A nanobody against a DUF1330 domain protein from Chloroflexota

The starting nanobody sits against a helical face and a neighbouring strand of its target, a DUF1330 domain-containing protein from Chloroflexota. All structures and outcomes here come from computation, not measurement. Numbering runs sequentially along each chain, without an antibody numbering scheme.

Target: MSSLYELKYDELLAEFDRYVIEHPEFVSQVPDGALIVLVDNNDPEFSRHSLDISRRYHLHDDTPDRPVVYVDVGELAPARSRLIRPRVVSAPIQLAHV

Starting nanobody: QVQLQESGGGLVQAGGSLRLSCAGSGRILENANVAWFRQAPGKEREFVSSIGWSGGTAVYRDSVKGRFTIARDNAANAVYLQMNSLKPEDTAVYYCAALESPTGLLYWGQGTQVTVSS

Here is the predicted structure of the unmutated complex.
């Protein structure tokens, strides 16, 4: 069962991946083999767990002296739904019946 | 161990073409944002082109737009940079970098030399 901190971390990972797609020059600052750990300086309790959460995604990684780069996520832009014209439908039928 | 390896560099006359390849171990490129950077001696490493991990979005620095094309081939676990209409100012060591999603691991290749003679 994921904790609320793991849920926040997963959301921030998705946002960071999208950020890097739009700003690929960002990774030029990051050394080879680095683990990027997201932190939120406005949320110290979350940030206290970030390294442990990130390491759990890499449990089989025993690389000695792997560099860790911390990225403060800063302030998030206001949330917007990406949905375009969602609709209520009847219960979906499994596609294998088609 | 080496996770990314560039190839395809070499010496070419201005106006010529080269295709660079970035090959990954296992399937690391399948879920990675991949970017090409280049660095000439004594200069900062600069962004060239990138492609998103879902294979869709390509980004180019302005000076290479229309001349360079980035493409992903997940079956080959590789990303390619097709470089056409090469100019002497394109001379550099070209590096690929991969940010593995969602894990946050970043890898750099060792680089491949591209030299464009006038």
């Amino acid at each position: 069962m994921s904790s609320l901190y793991e849920l926040k971390y997963d959301e921030l990972l998705a946002e960071f991946d999208r950020y890097v797609i739009e700003h690929p020059e960002f990774v030029s600052q990051v050394p080879d083999g680095a683990l990027i750990v997201l932190v939120d300086n406005n949320d110290p309790e979350f940030s206290r767990h970030s390294l442990d959460i990130s390491r759990r995604y890499h449990l089989h990684d025993d690389t000695p002296d792997r560099p860790v780069v911390y990225v403060d996520v800063g302030e998030l832009a206001p949330a917007r739904s990406r949905l375009i014209r969602p609709r209520v439908v009847s219960a979906p039928i499994q596609l294998a019946h088609v | 161990q080496v996770q990314l390896q560039e190839s395809g560099g070499g010496l070419v006359q201005a106006g010529g073409s080269l295709r660079l390849s970035c090959a990954g171990s296992g399937r690391i490129l399948e879920n990675a944002n991949v970017a090409w950077f280049r660095q000439a001696p004594g200069k900062e490493r600069e962004f060239v082109s990138s492609i998103g991990w879902s294979g869709g979005t390509a980004v180019y620095r302005d000076s290479v737009k229309g001349r360079f094309t980035i493409a992903r081939d997940n079956a080959a676990n590789a990303v390619y940079l097709q470089m056409n209409s090469l100019k002497p100012e394109d001379t550099a060591v070209y590096y690929c970098a991969a940010l593995e999603s969602p894990t946050g691991l970043l890898y750099w290749g060792q680089g491949t030399q591209v030299t464009v003679s006038s």

CDR3 runs along the target strand, its Gly104 and Leu106 making backbone hydrogen bonds to target Ile36, Ala34 and Gly33. Binder Asn33, Phe37, Phe47, Ser50 and Leu99 cover the helical surface from target Phe16 to Ser28, and framework Trp108 reaches the loop at target Val30 and Asp32. Each mutant is built on the current lead and compared with it.

Mutant 1. The L106N mutant is predicted to bind the target less well. Binder Leu106 in CDR3 rests against target Val27 and Val30, and a polar amide plausibly gives up some of that hydrophobic contact. The mutant has no reliable pose in which to check this, and the starting design stays.

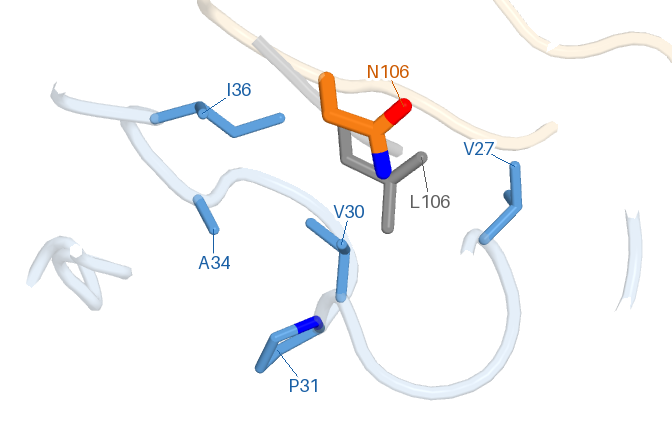
L106N beside target Val27, Val30 and Ala34, with the old side chain gray, the new one orange and target residues blue. Only one of the repeated predictions is pictured each time, with dashes for its possible hydrogen bonds; only those that persist from model to model count as bonds in the text.

Mutant 2. On this prediction, G104Y makes little difference to binding. The tyrosine keeps glycine's backbone bond to target Ile36, adds packing against Leu13, Phe16, Asp17 and Ile36, and hydrogen-bonds to Asp17 and the Leu13 backbone. However, binder Ser101 loses its bond to target Asp17, and binder Thr103 leaves target His58. Gains and losses may cancel, and the replacement is not kept.

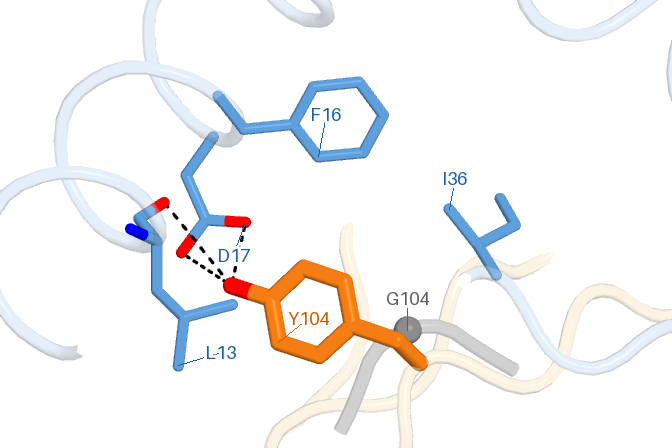
G104Y with target Leu13, Phe16, Asp17 and Ile36.

Mutant 3. Versus the current lead, N33L with L105I and L106N is predicted to bind far better. In CDR1, Leu33 touches target Val20 as well as Ile21, a hydrophobic patch that should suit it better than asparagine. In CDR3, Ile105 keeps target Leu35 and Arg66 and trades His58 for Gly33. Asn106 gives up target Val27 but hydrogen-bonds to the Val30 backbone, preserving the strand pairing. Elsewhere, binder Arg45 and Val59 reach target Ser28 and Pro24, respectively, while binder Leu99 leaves Phe16.

Since L106N alone fares worse, its effect may depend on its partners, or they may outweigh its cost. No single replacement can take the credit, and all three go into the new lead.

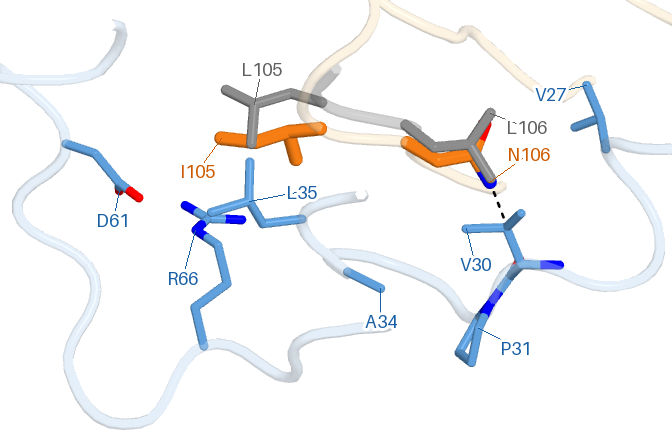
L106N and L105I with target Val27, Val30, Leu35 and Arg66.

Mutant 4. In the S101L mutant, the modelled interaction is strengthened. Ser101 in CDR3 now only grazes target Asp17, whereas leucine lies against both Asp17 and Ile21, probably covering helix surface that serine is too small to reach. Binder Glu100 also gains a hydrogen bond to target His58. This mutant becomes the current lead.

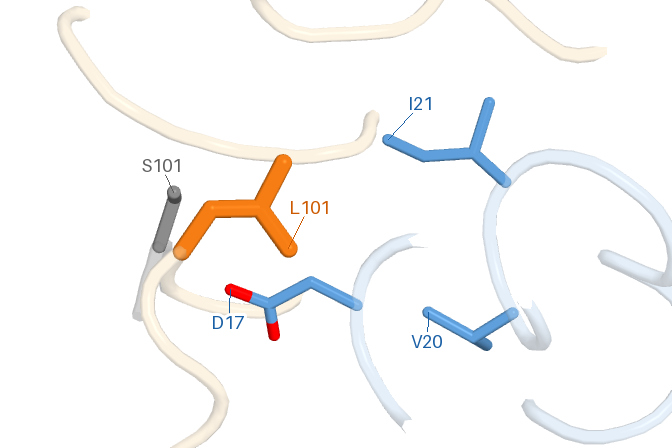
S101L with target Asp17, Val20 and Ile21.

Mutant 5. With G104Y on this background, the complex is expected to be about as tight as the current lead's. Tyrosine again adds contact with target Leu13, Phe16 and Asp17, and binder Trp53 reaches Asp17 and Ile21. In exchange, binder Glu100, Leu101 and Thr103 lose contacts with target His58, Asp17 and Phe16, respectively. The ring seems to redistribute the loop's contacts, and glycine stays.

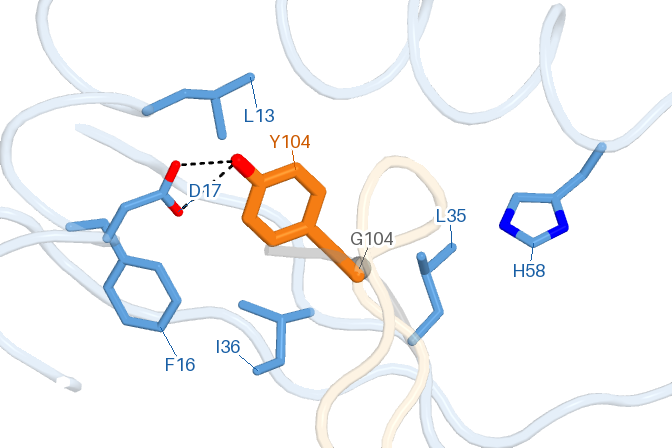
G104Y with target Leu13, Phe16, Asp17 and His58.

Mutant 6. The G52N, S54N and G104Y mutant is predicted to bind about equally well. In CDR2, Asn52 touches target Ile21 where glycine has no steady contact, and binder Thr57 joins it, while position 54 stays uninvolved. Tyr104 makes the same exchange as in mutant 5. The added CDR2 contact brings no evident benefit, so nothing is carried forward.

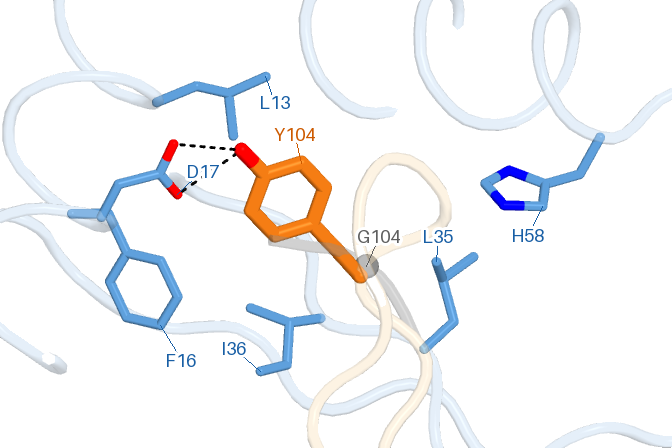
G104Y, one of this mutant's replacements, with target Leu13, Phe16 and Asp17.

Mutant 7. S50D with N106G and Y107F is predicted to make binding much weaker. Aspartate puts a charge where CDR2 Ser50 meets target Pro24, and glycine removes the Asn106 side chain from target Val30. Either could be costly, whereas CDR3 Tyr107 only brushes the target. With no reliable pose, the cause stays open and the lead stands.

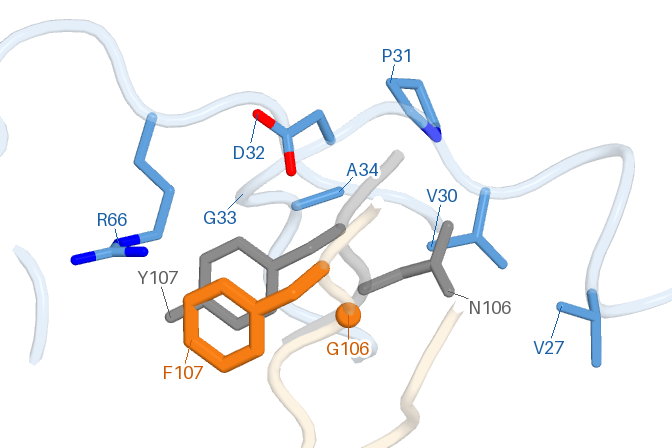
N106G and Y107F with target Val30, Asp32, Gly33 and Arg66.

Mutant 8. Versus the current lead, E100N is computed to bind worse. CDR3 Glu100 hydrogen-bonds to target His58, but the shorter, neutral asparagine finds no steady partner. Binder Thr103 also loses its hold on target Phe16 and Asp17. New contacts from binder Leu33 to target Pro24 and binder Tyr107 to target Gly33 apparently do not compensate, and glutamate stays.

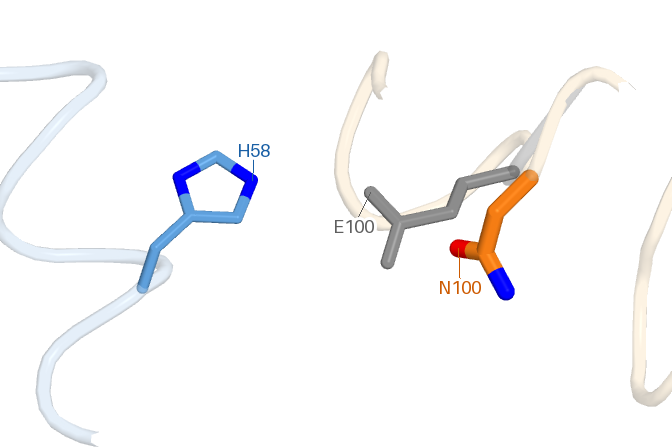
E100N with target His58.

Mutant 9. In the A58T mutant, the predicted interaction is preserved. Neither alanine nor threonine at this CDR2 position steadily touches the target, which probably explains the indifference, although neighbouring Thr57 picks up target Ile21. The lead is unchanged.

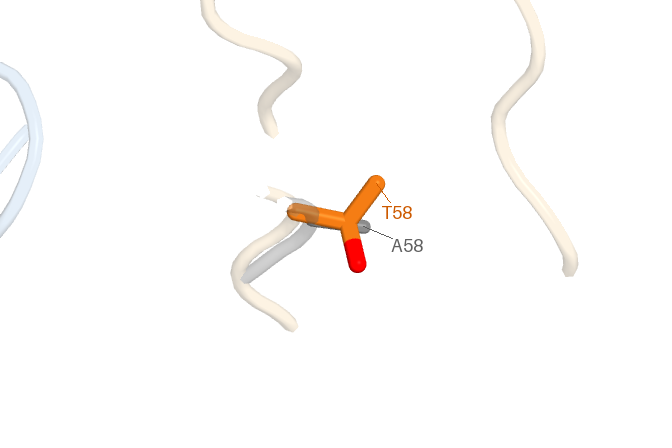
A58T, with no target residue close enough to be drawn.

Mutant 10. The complex with L33Y, L99Q and E100N is expected to be far less tight than the current lead's. Binder Leu33 covers target Val20 and Ile21, and CDR3 Leu99 covers Val20 and Ile36. A bulky tyrosine and a polar glutamine may fit this hydrophobic surface poorly, on top of the loss of Glu100. No dependable pose emerges to separate these effects, and all are dropped.

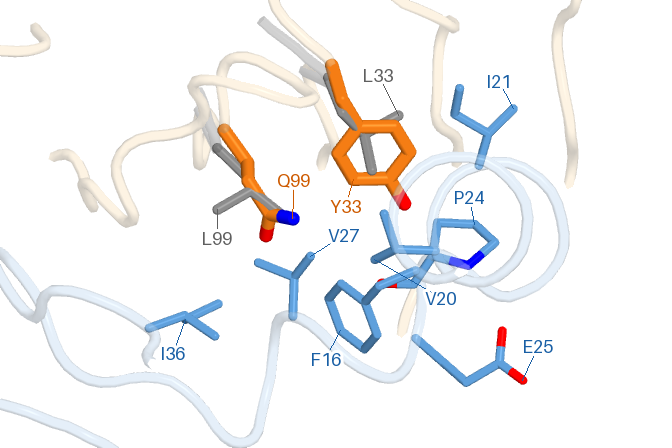
L33Y and L99Q, laid onto the earlier design's pose, with target Val20, Ile21 and Ile36.

Mutant 11. The A32S, E100N and G104Y mutant is expected to bind about as well as the current lead. CDR1 position 32 makes no steady contact before or after. Asn100 loses the bond to target His58, but binder Thr103 shifts from target Phe16 and Asp17 to bond with His58 through its backbone, while Tyr104 takes over Phe16 and Asp17. Tyr104 already displaces the Glu100 bond in mutant 5, which may be why losing glutamate costs little here. The lead is retained.

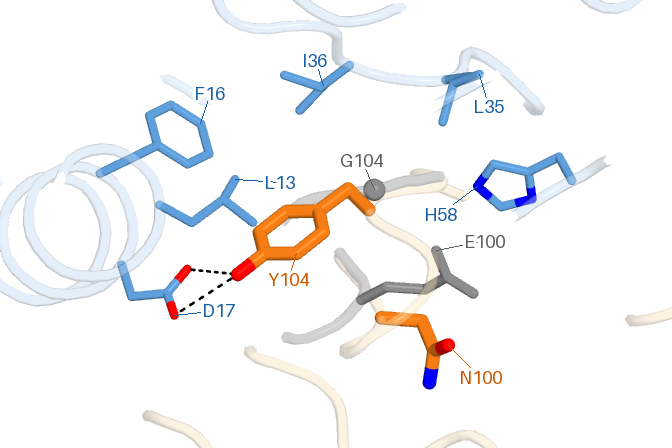
G104Y and E100N with target Phe16, Asp17 and His58.

Mutant 12. On this prediction, S54N leaves binding essentially unchanged. Both side chains are small and polar, and neither engages the target steadily from this part of CDR2. Serine stays.

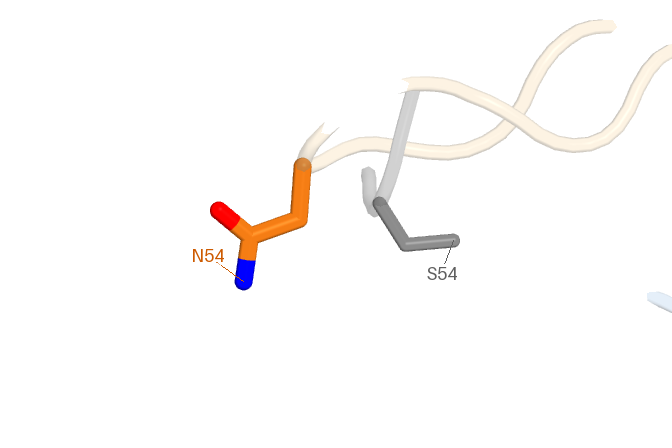
S54N, with no target residue near enough to show.

Mutant 13. Versus the current lead, N106Q is predicted to bind far worse. Asn106 bonds to the target Val30 backbone while its own backbone pairs with Gly33 and Ala34. Glutamine offers the same amide one methylene further out, perhaps too far for this site, though there is no trustworthy pose to confirm it. Asparagine stays.

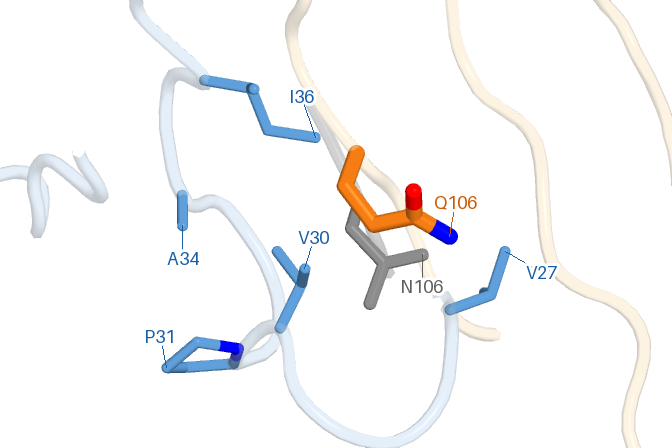
N106Q with target Val27, Val30 and Ala34.

Mutant 14. In the G104H mutant, the modelled interaction is about as strong as before. Like tyrosine, histidine keeps the backbone bond to target Ile36, contacts Leu13 and Phe16, and hydrogen-bonds to Asp17. Binder Trp53 and Thr57 reach the helix, but binder Glu100 loses target His58 and binder Thr103 loses part of its helix contact. This looks like another even exchange and is not kept.

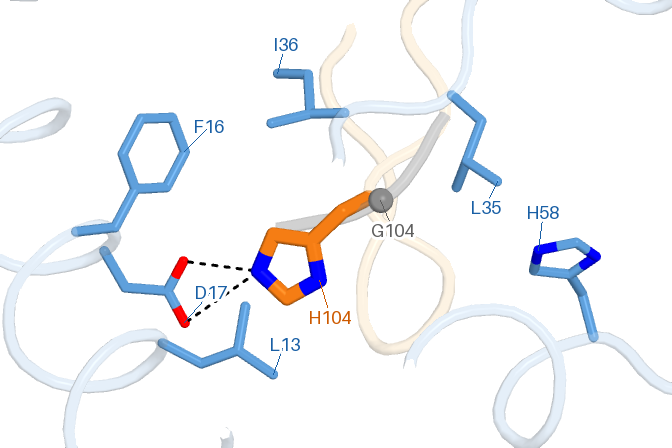
G104H with target Leu13, Phe16, Asp17 and His58.

Mutant 15. The complex with A97V, G104L and I105V, all in CDR3, is expected to be much less tight than the current lead's. Val97 firms up alanine's marginal contact with target Val27. Leu104 meets target Leu13, Phe16, Ile36 and Leu38 but cannot bond to Asp17 as the rings do. The smaller Val105 loses target His58, which Ile105 touches in the current lead. Binder Glu100 also loses His58, while binder Leu99 leaves target Ile36 and binder Phe47 leaves Glu25. These shifts do not clearly explain so large a drop, and the set is discarded.

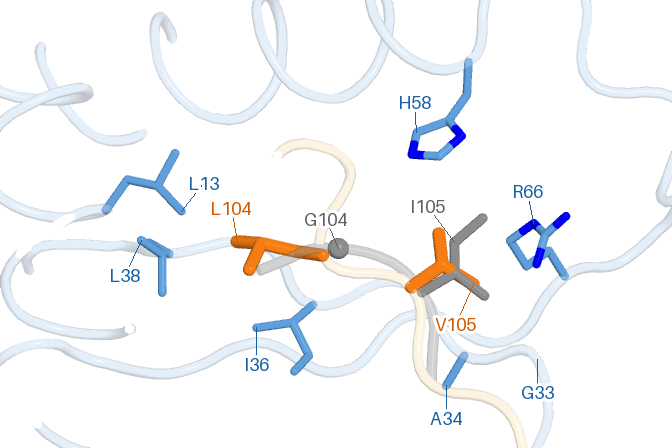
G104L and I105V with target Leu13, Ile36, Leu38, His58 and Arg66.

Mutant 16. The E100T mutant is predicted to bind the target less well. Threonine does not keep glutamate's hydrogen bond to target His58, and binder Ile105 moves from His58 to target Tyr57. As with E100N alone, a short neutral side chain seems unable to stand in for the carboxylate, so glutamate stays.

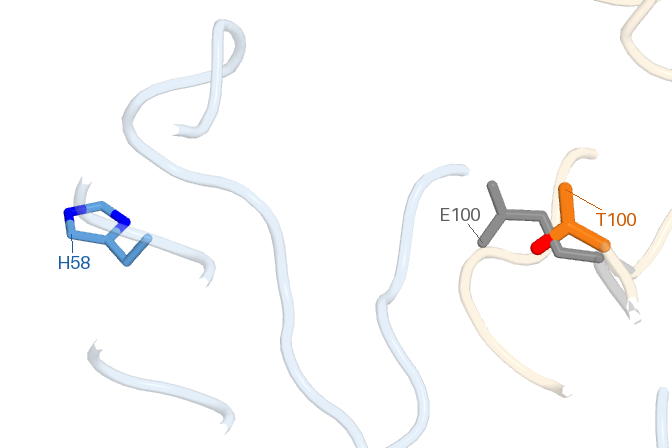
E100T with target His58.

The best design overall is mutant 4, carrying N33L, S101L, L105I and L106N. Its interface is confidently modelled, and it is predicted to bind far better than the starting nanobody.

Final nanobody: QVQLQESGGGLVQAGGSLRLSCAGSGRILENALVAWFRQAPGKEREFVSSIGWSGGTAVYRDSVKGRFTIARDNAANAVYLQMNSLKPEDTAVYYCAALELPTGINYWGQGTQVTVSS

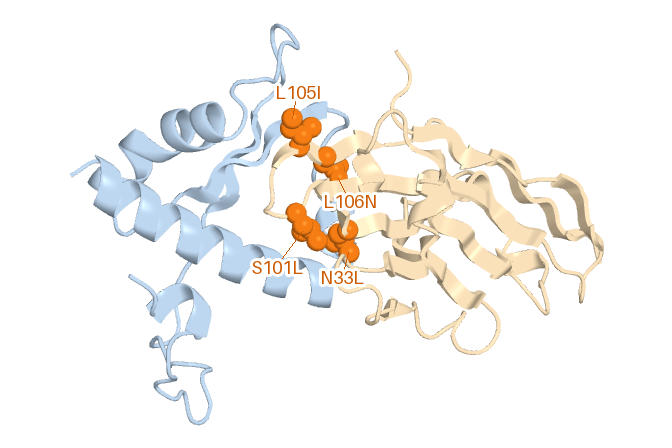
The whole final complex, with the target pale blue, the binder pale orange and side chains that differ from the start as orange spheres.

For this target, the predictions favor a CDR3 whose backbone at 104 and 106 pairs with the strand from target Gly33 to Ile36, with leucines at binder 33, 99 and 101 covering the patch around target Val20 and Ile21. Of these leucines, only Leu101 is tested alone. Binder Phe37, Phe47 and Trp108, never varied, carry the contact from target Pro24 to Asp32. The favored loop also has isoleucine at 105 against target Leu35, glutamate at 100 reaching target His58, and, in the company of Leu33 and Ile105, asparagine at 106.

The predictions argue against glutamine at 106 and against short neutral residues at 100 while 104 is glycine. Aspartate at 50, tyrosine at 33, glutamine at 99, leucine at 104 and glycine at 106 are suspect, though seen only in combinations. Rings at 104 and conservative changes at 32, 54 and 58 are tolerated without predicted gain.